# Mutating a minibinder against a Flavobacterium GLPGLI family protein

The target is a GLPGLI family protein from Flavobacterium. Its site spans several helices, a lysine-rich loop, a short stretch of strand and the end of the chain. The binder has 72 residues in two helices. All structures and affinity changes here are inferred from computed predictions, not measured.

Target sequence: MRRLLILLITSVVYSQHPTSGVVEYTIEATSSEITNEIAKVGKNNSEQKALLEMFSNDPALFILEFNGNEAIYKNAKNVMQSEAINKKKPRFLEVYAGGDAVFYSDSLEKNSLIQQNSVGELFLISSKFPEWELTNETKKIGNYTCFKAKYISKNGNRNSIDEIWYTPEIPVQFGPNKYIGFPGLVIEVIAGKIRFTATKIQLNSQQTIIIEKPVKGKKITEEGYKKILEKAADELGF

Starting binder sequence: MDRFEKKFRKFLQKMVKIAEAMEDLFEEYQELKREDGDSEDLKEIDEEYQELEKAFALLFEIVDFKLEKDQR

## Trial 1: position 53

Mutating the binder's glutamate 53 to isoleucine is expected to reduce affinity. Both side chains rest on the target's Pro90, and isoleucine removes a like-charge pairing with its Asp100. That apparent relief comes with lost packing elsewhere, including binder Phe60 against target Met54.

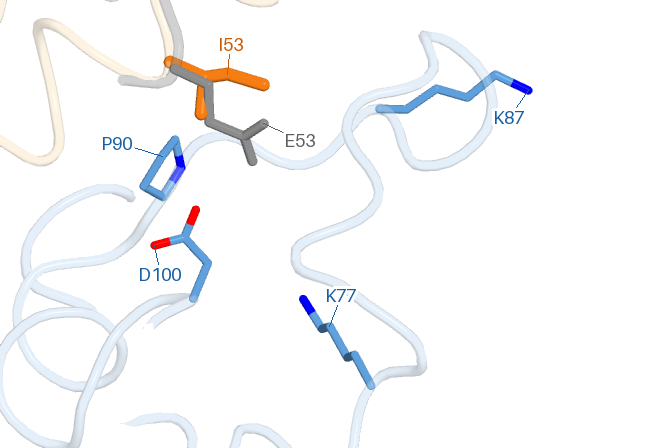
Glutamate 53 to isoleucine near target Pro90 and Asp100, with the old side chain gray, the new one orange and target residues blue. Dashes in these pictures mark polar contacts in a single prediction; a bond that most other predictions lack is treated as absent in the text.

## Trial 2: positions 7 and 62

Lysine 7 to glutamine, together with isoleucine 62 to leucine, is expected to lower affinity. Gln7 still touches target Phe238, but Leu62 trades that ring for Leu229. Binder Phe4 and Phe8 also leave Phe238, so poorer coverage of it may explain the result.

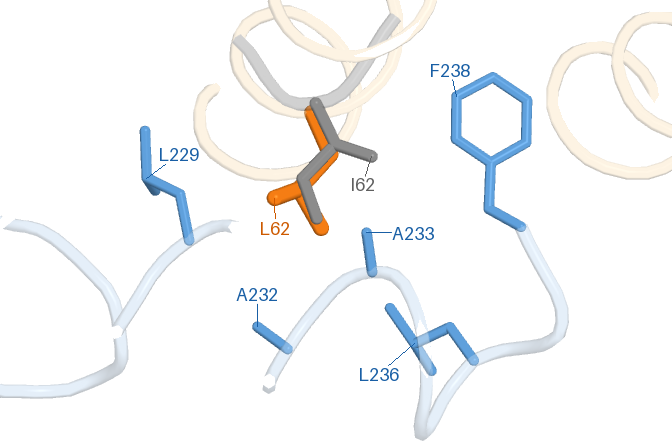
Isoleucine 62 to leucine beside target Leu229, Ala232, Ala233 and Phe238.

## Trial 3: position 19

Alanine 19 to tyrosine is expected to enhance affinity and gives the new running best. On the first helix, alanine reaches only target Lys89. Tyrosine also packs against the target's Ala50, Glu53 and Met54 and hydrogen-bonds to that glutamate, apparently bridging helix and loop.

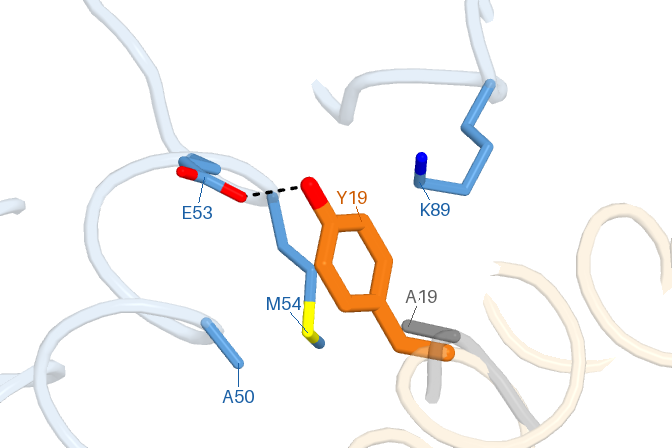
Alanine 19 to tyrosine among target Ala50, Glu53, Met54 and Lys89.

## Trial 4: positions 8 and 68

With phenylalanine 8 to proline and glutamate 68 to isoleucine, affinity is expected to fall. Proline tends to disrupt helices and only grazes target Phe238, where phenylalanine packed. Ile68 gives up a salt bridge to target Lys178 for a glancing touch on Phe92. Either loss could matter.

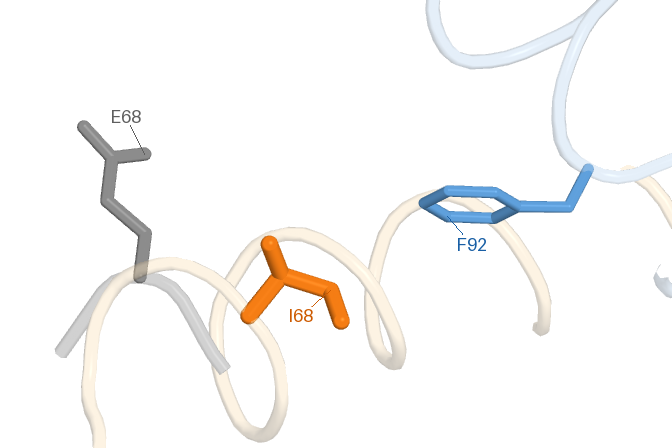
Glutamate 68 to isoleucine near target Phe92, with the old binder overlaid on the new pose.

## Trial 5: positions 20 and 58

Glutamate 20 to histidine and leucine 58 to phenylalanine are expected to enhance affinity, and both join the running best. Glu20 only brushes the target's Ser46 and Glu47, whereas histidine packs against Ser46 and hydrogen-bonds to it. On the second helix, Phe58 keeps leucine's contact with target Val119 and adds Ser118, Leu229 and Ala232, plausibly filling a largely nonpolar space. Their separate contributions are unknown.

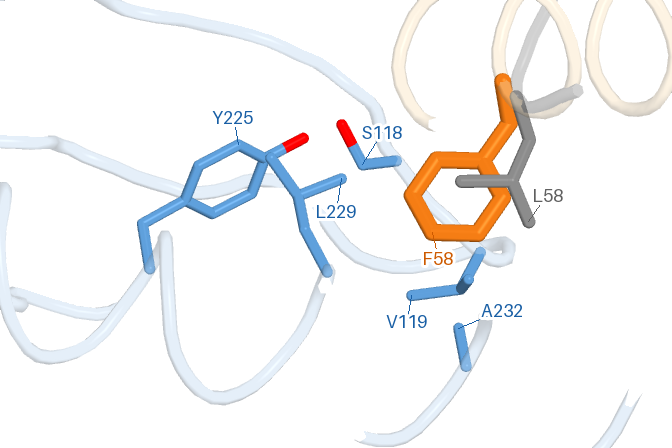
Leucine 58 to phenylalanine among target Ser118, Val119, Leu229 and Ala232.

## Trial 6: positions 11 and 29

Phenylalanine 11 to histidine, paired with tyrosine 29 to arginine, is expected to reduce affinity sharply. The more polar His11 keeps target Phe238 but loses Leu236, and binder Lys14 loses its hydrogen bond to the Leu236 backbone. Arg29 retains the contact with target Ile85, so suspicion leans toward position 11.

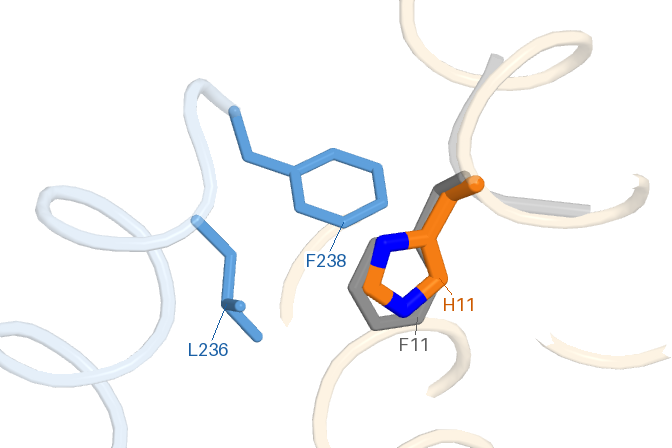
Phenylalanine 11 to histidine beside target Leu236 and Phe238.

## Trial 7: positions 13 and 56

Higher affinity is expected from glutamine 13 to methionine with phenylalanine 56 to serine, and both are carried forward. Glutamine skims the target, while methionine settles against its nonpolar Val41 and Leu51. Ser56 keeps target Pro90 but releases Met54, which binder Val16 now touches. The added packing may outweigh the lost ring, though neither mutation is tested alone.

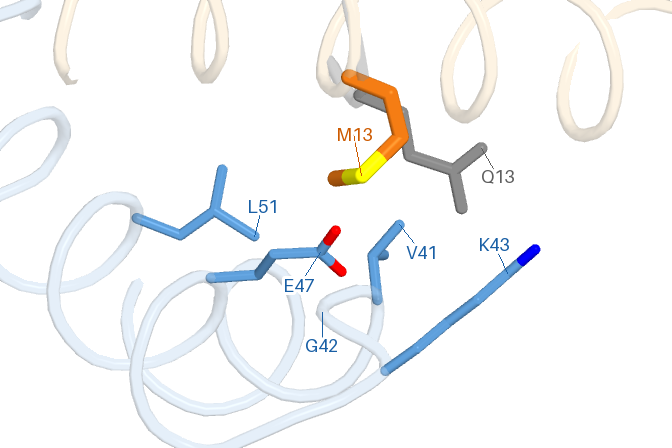
Glutamine 13 to methionine near target Val41, Glu47 and Leu51.

## Trial 8: positions 53 and 54

Glutamate 53 to tyrosine and lysine 54 to aspartate are together expected to reduce affinity. Tyr53 replaces the like-charge pairing with a hydrogen bond to target Asp100 and adds packing on Lys87. Asp54, like the lysine, makes only marginal contact. Binder Tyr19 loses its bond to target Glu53 but gains one to the Pro90 backbone, leaving no clear explanation.

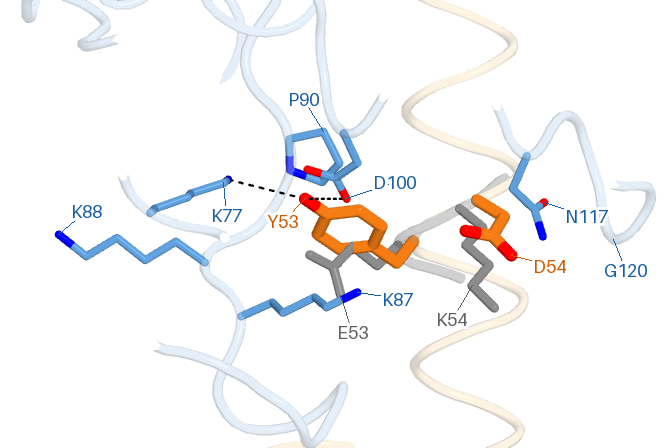
Glutamate 53 to tyrosine and lysine 54 to aspartate near target Lys87, Pro90, Asp100 and Asn117.

## Trial 9: positions 53 and 60

Combining glutamate 53 to tyrosine with phenylalanine 60 to histidine is expected to leave affinity about the same, so the running best stands. Tyr53 now lies along the target's Lys88, Lys89 and Pro90. His60 keeps most of phenylalanine's neighbors, losing target Phe55 but hydrogen-bonding to the Pro90 backbone. Gains and losses may cancel.

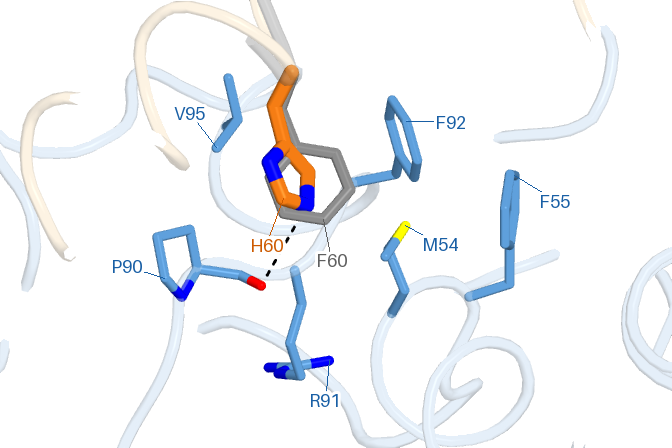
Phenylalanine 60 to histidine among target Met54, Phe55, Pro90 and Phe92.

## Trial 10: positions 63 and 72

Little change in affinity is expected from valine 63 to leucine and arginine 72 to glutamine, and neither is kept. Position 63 exchanges target Phe92 for Phe55 and Phe238, seemingly an even nonpolar trade. At the binder's tip, Gln72 rests on target Asn157, which arginine only brushes.

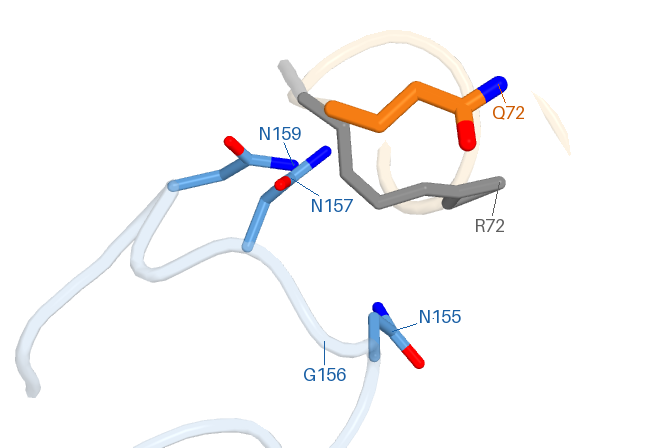
Arginine 72 to glutamine beside target Asn155, Gly156 and Asn157.

## Trial 11: positions 64 and 71

Aspartate 64 to tryptophan plus glutamine 71 to leucine is expected to reduce affinity. Trp64 keeps the target's Phe92 and Tyr96, adding Ile194 and a hydrogen bond to the Phe92 backbone. Leu71 moves from grazing target Ser160 to packing on Phe92. However, binder Lys7 and Phe8 lose target Phe238, so the extra bulk may unsettle the fit elsewhere.

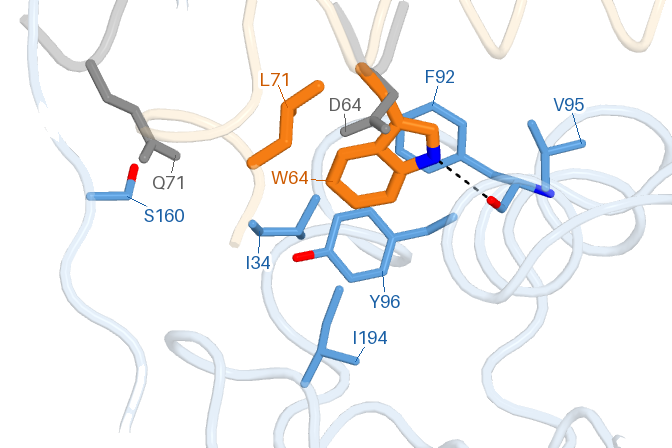
Aspartate 64 to tryptophan and glutamine 71 to leucine near target Phe92, Tyr96 and Ile194.

## Trial 12: positions 11 and 22

Affinity is expected to drop steeply with phenylalanine 11 to leucine and methionine 22 to glutamate. Like histidine, Leu11 holds target Phe238 but misses Leu236. Glu22 hardly reaches target Lys89, despite their opposite charges, whereas methionine packs against it. Both losses may contribute.

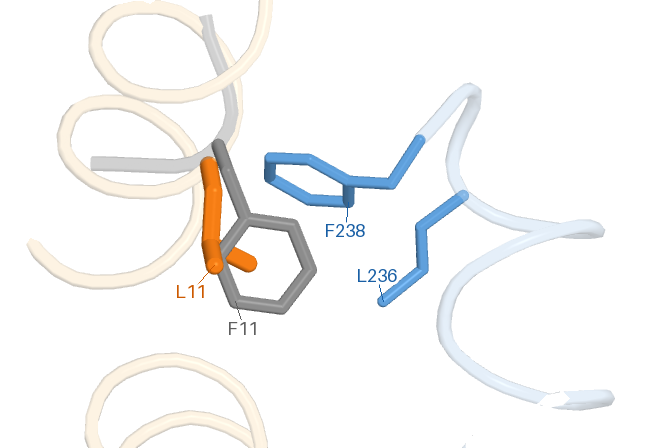
Phenylalanine 11 to leucine beside target Leu236 and Phe238.

## Trial 13: positions 19 and 60

Tyrosine 19 to glutamate with phenylalanine 60 to methionine is expected to leave affinity roughly unchanged, and the pair is not retained. Glu19 forms a salt bridge with target Lys89, perhaps offsetting the lost hydrogen bond to target Glu53 and the like charge it now faces there. Met60 keeps phenylalanine's contacts except target Phe55.

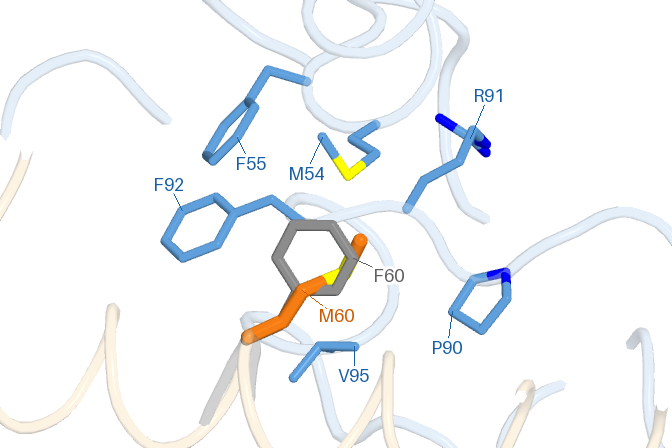
Phenylalanine 60 to methionine among target Met54, Phe55, Phe92 and Val95.

## Trial 14: positions 22 and 26

Methionine 22 to tyrosine and phenylalanine 26 to threonine are expected to reduce affinity greatly. Tyr22 keeps target Lys89 and adds Pro90. The short Thr26, however, has no lasting contact where phenylalanine covers target Ile85 and Lys87, which probably loosens the hold on this loop.

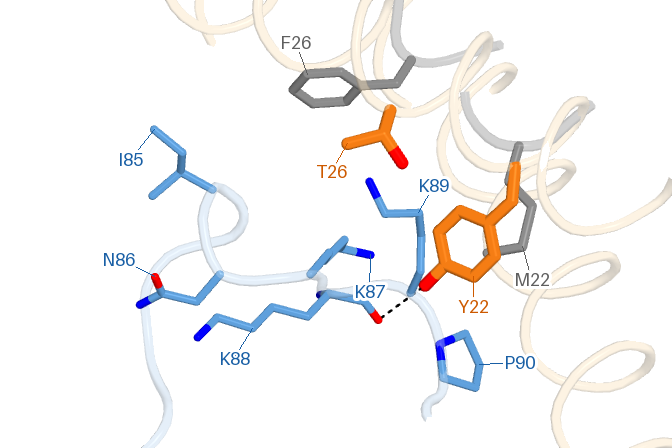
Methionine 22 to tyrosine and phenylalanine 26 to threonine along target Ile85, Lys87, Lys89 and Pro90.

## Trial 15: positions 8 and 22

A large loss of affinity is expected from phenylalanine 8 to serine with methionine 22 to arginine. Ser8 scarcely reaches target Phe238, echoing proline. Arg22 adds target Pro90 to the Lys89 contact but brings positive charge to a lysine-rich loop. Either mutation could be responsible.

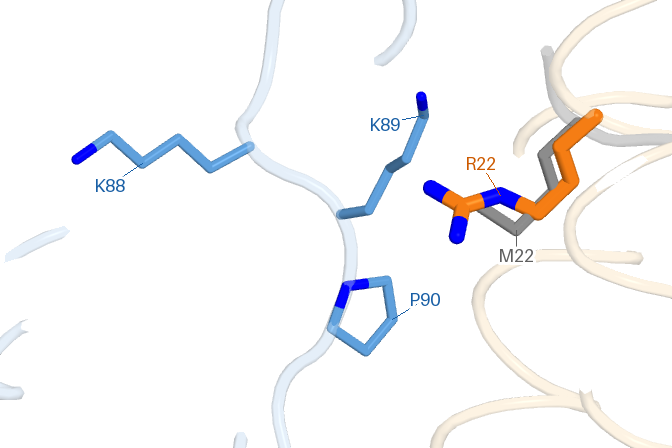
Methionine 22 to arginine beside target Lys88, Lys89 and Pro90.

## Trial 16: position 11

On its own, phenylalanine 11 to tyrosine is expected to reduce affinity. The ring still packs against target Leu236 and Phe238, so local contacts do not explain the loss. The added hydroxyl may suit these nonpolar surroundings poorly.

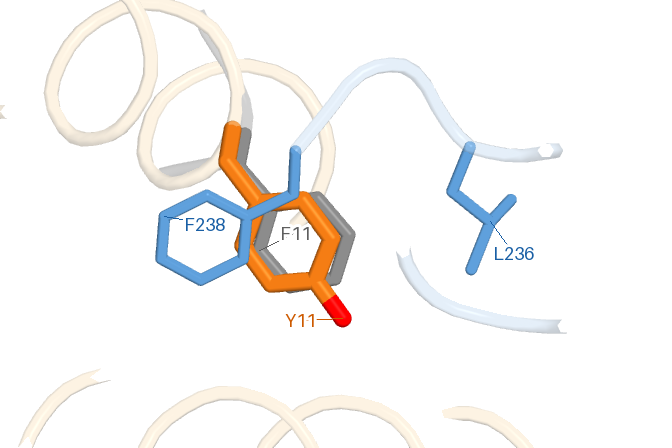
Phenylalanine 11 to tyrosine beside target Leu236 and Phe238.

## Trial 17: positions 7 and 64

Lysine 7 to leucine and aspartate 64 to leucine are expected to lower affinity. Leu7 adds target Gly237 to its Phe238 contact, and Leu64 keeps aspartate's partners, Phe92 and Tyr96. Binder Phe8 and Lys66 lose their packing and backbone hydrogen bond, respectively, at target Phe238, a possible cause.

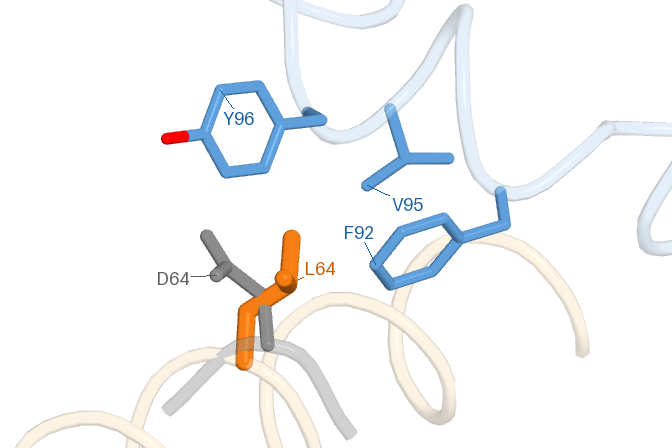
Aspartate 64 to leucine near target Phe92, Val95 and Tyr96.

## The final design

The overall best comes from trial 7 and carries Met13, Tyr19, His20, Ser56 and Phe58. It is expected to have much higher affinity than the starting binder, and its interface is predicted with confidence.

Final binder sequence: MDRFEKKFRKFLMKMVKIYHAMEDLFEEYQELKREDGDSEDLKEIDEEYQELEKASAFLFEIVDFKLEKDQR

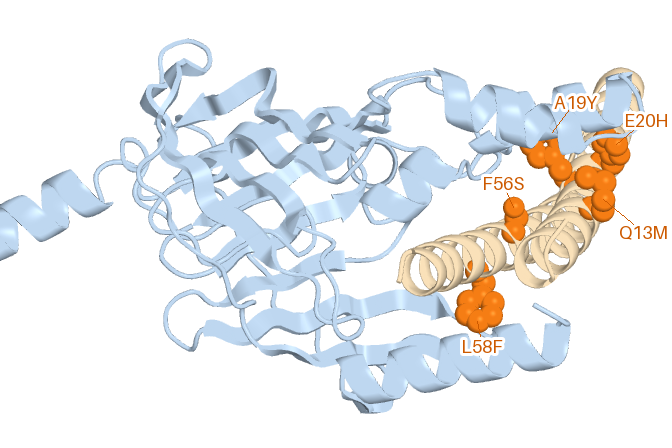
The final complex, with the target pale blue, the binder pale orange and the mutated side chains as orange spheres.

## What this target wants

The predictions favor nonpolar coverage of the target's Leu236 and Phe238. Binder position 11 does best as phenylalanine, supported by Phe8 and Ile62. They also favor methionine at 13 against target Val41 and Leu51, and phenylalanine at 58 between target Val119 and Leu229, although each arrives with a second mutation.

Along the target's helix and lysine-rich loop, the models prefer side chains with reach and polar partners: tyrosine over alanine at binder position 19 and, less certainly, histidine at 20. Met22 and Phe26 appear worth keeping against the loop. Position 60 sits in a largely nonpolar patch but accepts histidine or methionine in the pairs tried, and 56 can be small.

The predictions argue against shrinking the rings at binder positions 8, 11 and 26, adding polarity at 11 or charge at 22, and replacing Glu53 with isoleucine or Asp64 with a hydrophobic residue. Most of this evidence comes from paired mutations, so blame for any one is tentative.